Interviewer: What is the target?

Designer: A DUF302 domain-containing protein from Thermus, possibly just one domain of it.

Interviewer: The target sequence is MAYRVKGRLEEVRARLVEALKEEGFGVLSEIPISEVLRARAGVEMEPYLVLGACNPQLARRALEADRRAGVLLPCNLVLRQVEEEVEVLLQNPLAFFPLLPDLPEGVAREALDRLQRAVGRLEG

The starting design, an 86-residue minibinder, is SYGLTYDEQLEVALALSEDYFPDEVLERFIEERFVGAETPKEAFRLFEEFLRENGMSLEEFGKVPHASTQLFILMPLWQEAKRQRS

The predicted pose of the binder on its target:
């Protein structure tokens, strides 16, 4: 699921973090993919970042259903600089929660709805 | 994908797992076993089997920092590795 947001990656990231917080999601991890690739392989590219976002109440419901749910949490969002815009890619929880059949679809659907609202507030 | 080439995505997958698997072990798994998957569920099961062969349960892996990001980066590699073999 892809969105385009005008601005520089760091500015869009800050707005996204606040929008996620309003939906109950905290950012638990941040991986600067572009820096990893430069360090390991000498790759030069535009800024590229992956955020891991977690809603604790939704995470608790998932872990109560299946203790292995940690492999699917937190939810990932990609931010990458494309000229004067940031492309935001939202990992769809409905696409990957079924990898563990005991996980409730309702948790994935609520996570998706909240994440879509957060990212959607950045468009424009 | 995700705006990365196959080699870039593989390099990230190796970097994220470097504390758990030698690069060559994960790379061979991807190229020799992972590409055989026909569905996302099969790819996931193959990855779980790989974890066990390397001394880690799926539950234990889920407690590793960035585990979901490692999986998120890793999973599309089975489809992309198939295209490279074609």
């Amino acid at each position: 699921m892809a969105y385009r947001v005008k601005g520089r990656l760091e500015e869009v990231r800050a707005r996204l973090v606040e929008a996620l917080k309003e939906e109950g999601f905290g950012v638990l991890s941040e991986i600067p993919i572009s820096e990893v690739l430069r360090a390991r392989a000498g790759v030069e590219m535009e800024p590229y970042l992956v955020l891991g976002a977690c809603n604790p109440q939704l995470a608790r419901r998932a872990l109560e259903a299946d203790r292995r749910a940690g492999v699917l949490l937190p939810c990932n969002l990609v931010l990458r600089q494309v000229e004067e815009e940031v492309e935001v890619l939202l990992q769809n929880p409905l696409a990957f929660f079924p990898l563990l059949p005991d996980l409730p679809e309702g948790v994935a659907r609520e996570a998706l709805d909240r994440l879509q609202r957060a990212v959607g507030r950045l468009e424009g | 994908s995700y705006g990365l080439t196959y080699d870039e995505q593989l390099e990230v997958a190796l970097a994220l797992s470097e504390d758990y698997f030698p690069d060559e072990v994960l790379e061979r798994f991807i190229e020799e076993r992972f590409v055989g998957a026909e569905t996302p569920k099969e790819a996931f099961r193959l990855f779980e089997e790989f974890l066990r062969e390397n001394g880690m349960s799926l539950e234990e892996f889920g407690k590793v920092p960035h585990a979901s990001t490692q999986l998120f980066i890793l999973m599309p590699l089975w489809q992309e590795a198939k295209r490279q073999r074609s």

Where does it sit?

Designer: Across the target's strands and neighbouring helices and loops. The site has hydrophobic residues such as I31, I33, L37, V71 and L99, polar N76 and Q91, and the arginines R40, R67 and R68. All structures and binding changes here come from a model's assessment of each variant's interface, not from measurement.

Interviewer: Each mutant is compared with the baseline, the best design so far. What does M56V/E59D/H66N do?

Designer: It is a poorer predicted binder. In helix 4, the shorter D59 loses the salt bridge to target R67. Loop residue H66 lies against target S29 and I31, whereas N66 only grazes I31. Position 56 makes no steady contact either way. Either loss could matter.

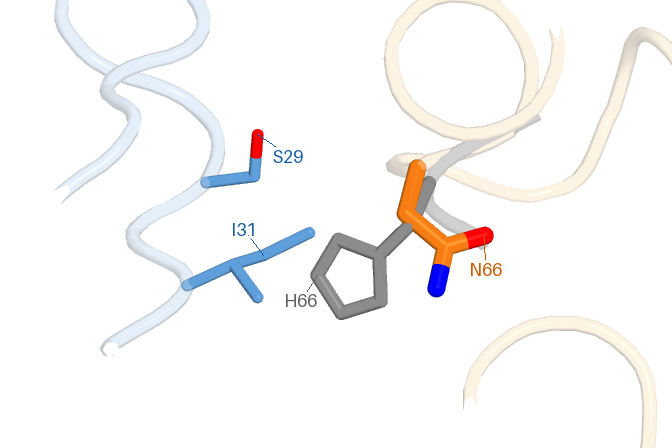
H66N near target S29 and I31, with the old side chain gray, the new one orange and target residues blue. Throughout, dashed lines are the polar contacts of just the one model drawn; the text goes by what most predictions agree on, which may be fewer bonds.

Interviewer: And Y2Q/K41R/S68L?

Designer: Predicted affinity is far lower. In helix 5, S68 hydrogen-bonds to the backbone of target L73 and P74, and through its own backbone to N76. Leucine has no hydroxyl, and makes only packing contacts there. Q2 keeps its backbone bond to target Y48 but loses L89. Binder R41 gains a bond to target P98's backbone, apparently too little to compensate.

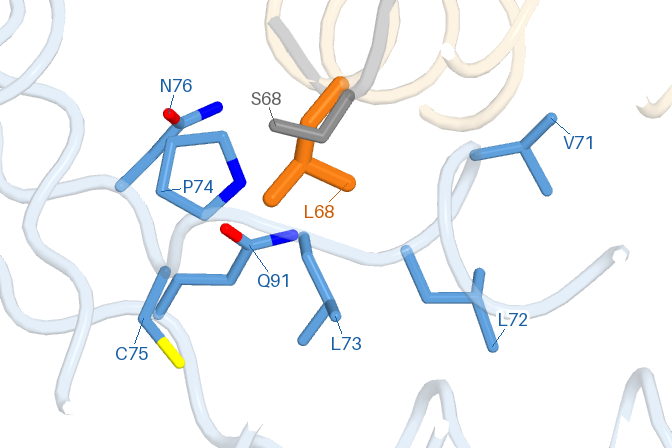
S68L beside target V71 through N76 and Q91.

Interviewer: What about L14R?

Designer: It ranks lower. Both side chains at this helix 1 position only brush target R40, and elsewhere binder T69 loses target V50. Placing a positive charge near R40 may be unfavorable, but the contacts don't settle the cause.

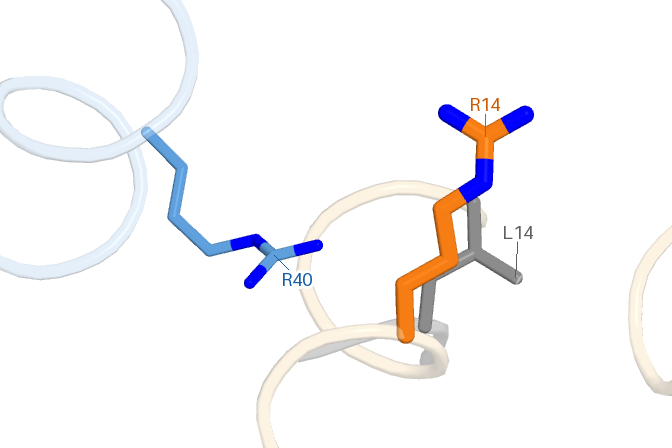
L14R with target R40.

Interviewer: How does V12G/L16K/D23G fare?

Designer: It ranks far lower, and the model cannot place it with confidence. In the baseline, helix 1 sets V12 against target I33 and L37, and L16 against I31, while D23 in helix 2 pairs with target R40. Glycine removes a side chain and lysine brings charge to a greasy patch, so any of these could be responsible.

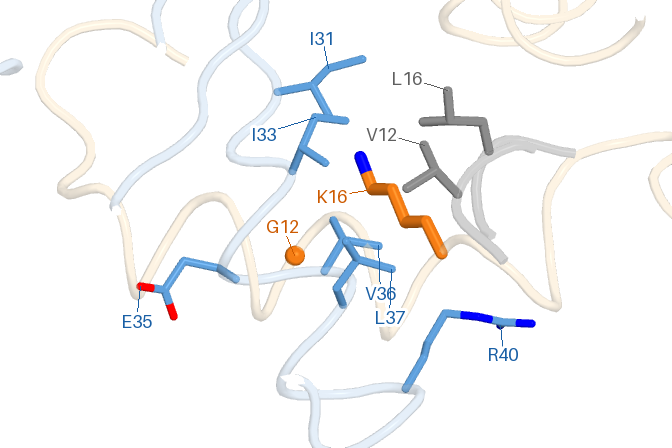
V12G and L16K, overlaid on the baseline's pose, near target I31, I33, L37 and R40.

Interviewer: What happens with L4K?

Designer: It is predicted to diminish binding sharply. L4, in the binder's opening loop, rests on target I33 and Y48, but lysine finds no steady partner. Although binder S68 gains a hydrogen bond to target N76, this lone mutation suggests that leucine's hydrophobic fit matters greatly.

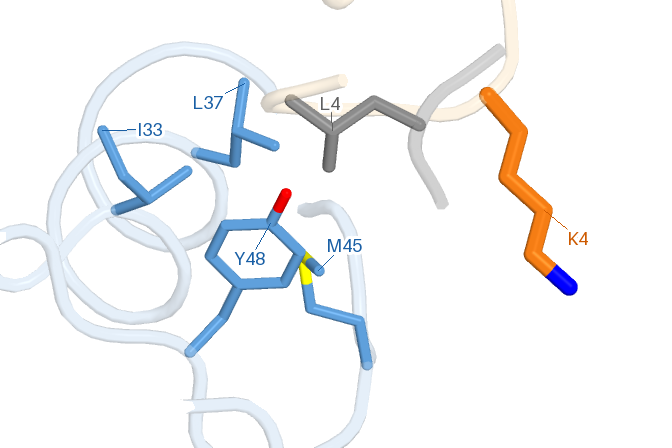
L4K among target I33, L37, M45 and Y48.

Interviewer: And E18A?

Designer: Predicted affinity is essentially unchanged. Alanine gives up helix 1's salt bridge from E18 to target R40. That pairing seems dispensable, perhaps because binder E11 and D23 also engage the same arginine.

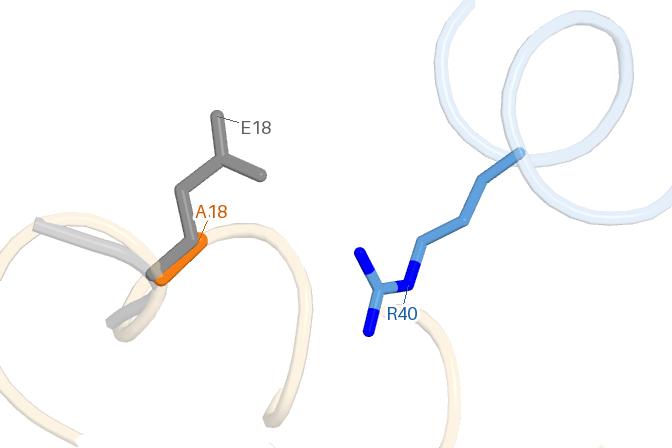
E18A with target R40.

Interviewer: What does L4N/L58V/S68N do?

Designer: It is a far poorer predicted binder, with no reliable placement. The mutations alter L4's hydrophobic contact, L58's packing from helix 4 on target R68 and V71, and S68's hydrogen bonding. Losing L4 is a plausible cause, given L4K, but the effects can't be separated.

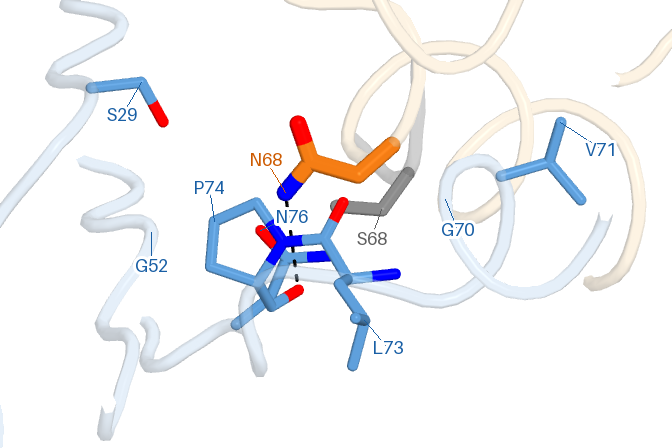
S68N with target S29, V71, L73, P74 and N76.

Interviewer: How about E18M/P40A/F44M?

Designer: Predicted affinity falls steeply. In helix 3, F44 spans target V71, L99 and L100, while methionine holds only L99. Binder position 40 skims L99 before and after, and M18 loses the bridge to target R40. Since E18A tolerates that loss, I suspect the missing aromatic ring.

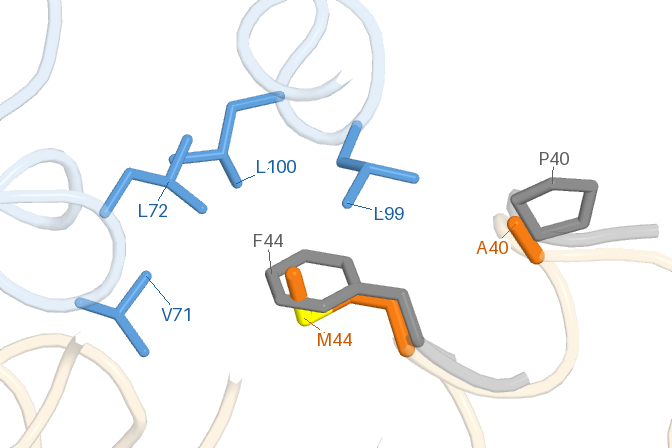
F44M and P40A near target V71, L72, L99 and L100.

Interviewer: And K41L/E59N/G62Y?

Designer: That mutant ranks much lower. Binder L41 now leans on target L99, and Y62 on G70, but neutral N59 loses target R67. The missing salt bridge may contribute, as may fitting a bulky ring where helix 4 had glycine. Extra packing doesn't guarantee a gain.

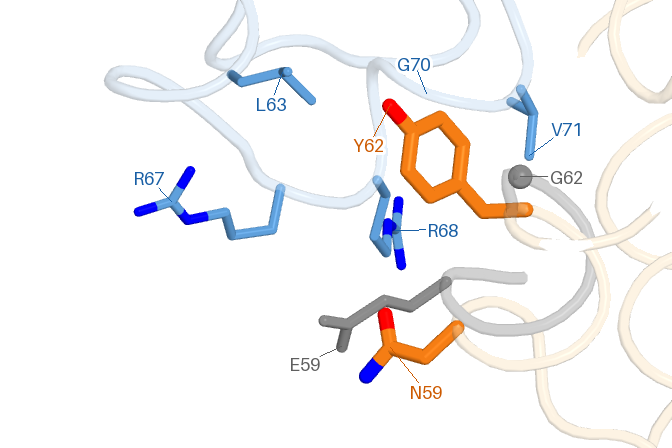
G62Y and E59N near target R67, R68, G70 and V71.

Interviewer: What comes of P40E?

Designer: It is a better predicted binder and becomes the baseline. In helix 3, the proline only skims target L99, and glutamate only skims A95 and L99, so these contacts don't explain the gain. Replacing proline might change how the helix sits.

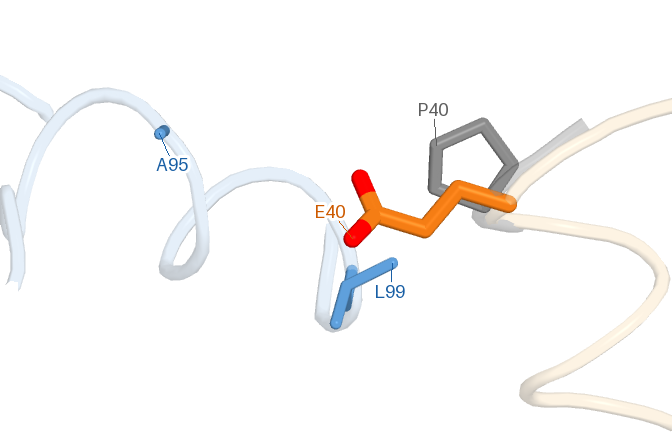
P40E near target A95 and L99.

Interviewer: With P40E carried forward, what about E18L/D23Y/E48N?

Designer: Predicted affinity is much lower. Binder E18 and D23 lose their salt bridges to target R40, and E11 stops packing on it. The bridge that binder E48 makes to target R68 in this baseline also goes. One acid may be expendable where several together are not.

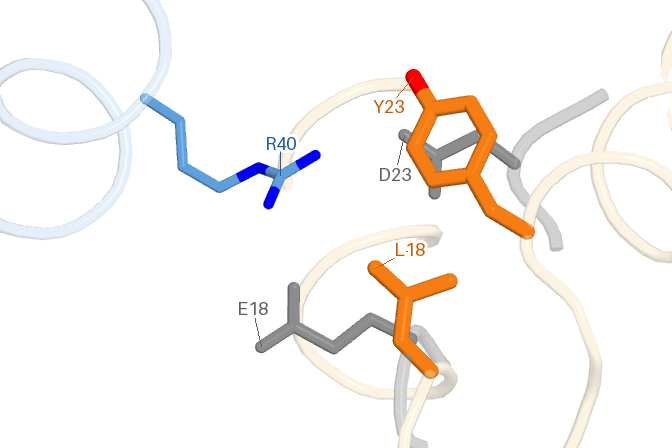
E18L and D23Y with target R40.

Interviewer: And V12Y/E59Y/F72Y?

Designer: It is predicted to diminish binding greatly. Y12 keeps target I33 but loses L37, and Y59 touches R67 without a salt bridge. In helix 5, Y72 bonds to target L72's backbone and reaches F96, but leaves V78. Binder L4 also slips off target I33, so the larger side chains may shift the fit.

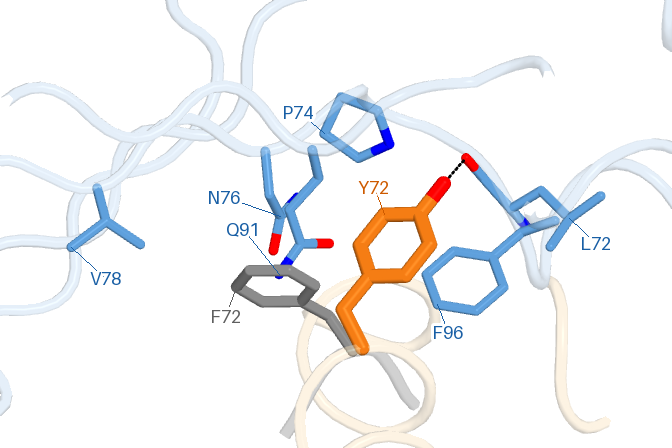
F72Y among target L72, N76, V78, Q91 and F96.

Interviewer: How does E48D/E59F/F72T compare?

Designer: It ranks far below the baseline. The shorter D48 no longer pairs with target R68, and F59 lies against R67 with no charge to offer. T72 hydrogen-bonds to target N76 and Q91 but abandons V78. The new bonds apparently can't offset the lost ring and salt bridges.

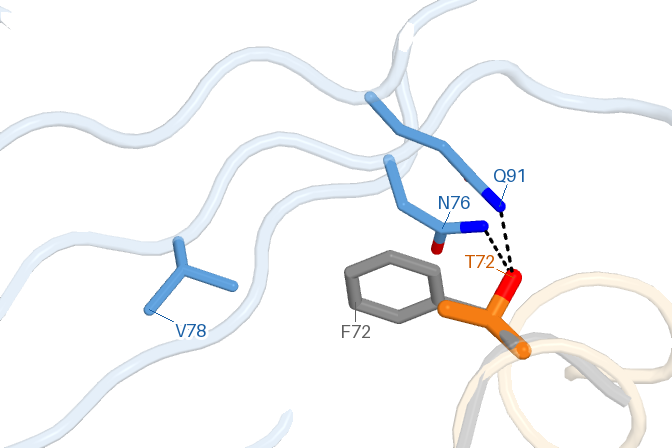
F72T with target N76, V78 and Q91.

Interviewer: What about Q9L/Q70M/P76V?

Designer: These are predicted to boost binding, and all carry into the baseline. None of the positions, in helices 1 and 5, steadily touches the target before or after. Elsewhere, binder Y2 gains target V78, while E11 loses packing on L37 and R40. More hydrophobic side chains or proline's removal might settle the binder's fold, but no single mutation can be credited.

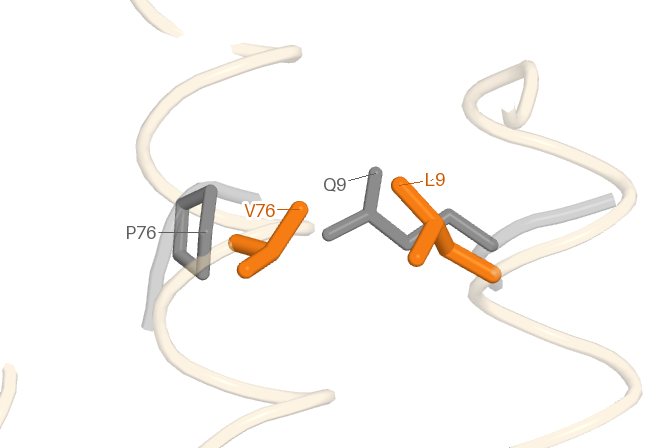
Q9L and P76V, with no target residue close enough to draw.

Interviewer: And L4Y/L58M/S68N?

Designer: It is a much poorer predicted binder. Y4 trades target I33 for M45, while M58 keeps leucine's partners. N68 hydrogen-bonds to target P74 and N76 but loses L72 and L73. Binder E48 gains a bridge to target R68, yet the changed fit at binder positions 4 and 68 probably outweighs it.

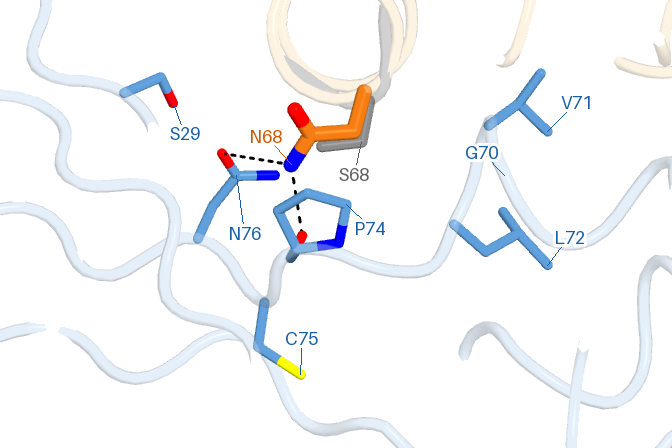
S68N with target S29, V71, L72, P74 and N76.

Interviewer: What does T69N do?

Designer: It ranks about level, so the baseline stays. In helix 5, asparagine keeps the hydrogen bond to target N76 and the contact with I31, and adds a bond to S29. It loses target V50, which binder F72 picks up, so the exchanges may balance.

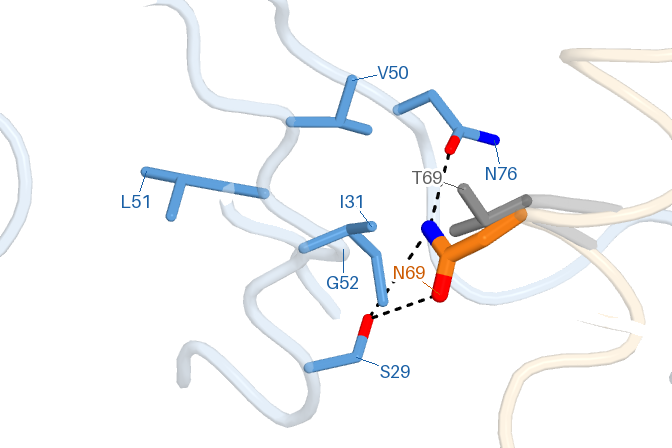
T69N among target S29, I31, V50 and N76.

Interviewer: Which design comes out best overall?

Designer: The one carrying Q9L/P40E/Q70M/P76V. It ranks far above the start, with a confidently predicted interface that keeps most of the original contacts. Its sequence is SYGLTYDELLEVALALSEDYFPDEVLERFIEERFVGAETEKEAFRLFEEFLRENGMSLEEFGKVPHASTMLFILMVLWQEAKRQRS

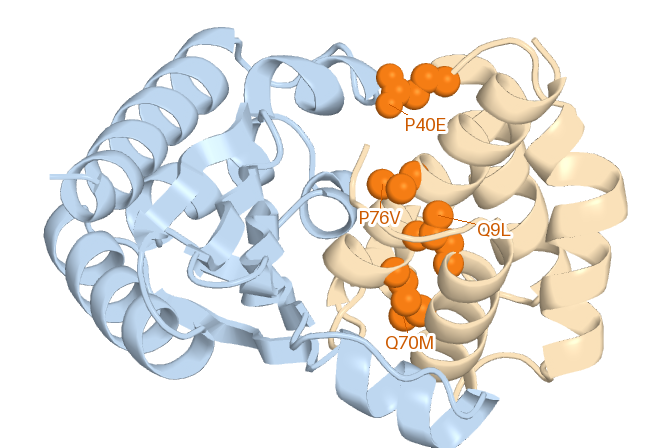
The final complex, with the target pale blue, the binder pale orange and side chains differing from the start as orange spheres.

Interviewer: So what does this target want from a binder?

Designer: The predictions favor hydrophobic side chains that fit closely: binder L4, V12 and L16 over target I31, I33, L37 and Y48, then F44 against target V71, L99 and L100, and F72 against V78. They favor a small hydroxyl at binder position 68 to meet the target's backbone, and a polar group at 69, threonine or asparagine, for target N76. Acids suit the arginines, with binder E59 facing target R67 and a cluster around R40, from which E18 alone can be spared.

They disfavor lysine at binder position 4, arginine at 14, and stripping several acids at once. The evidence for L4 is direct, while most other preferences are inferred from combined mutations. The predicted gains come from the interface's edge or beyond, so the favored approach is to preserve the central contacts and vary the helices supporting them.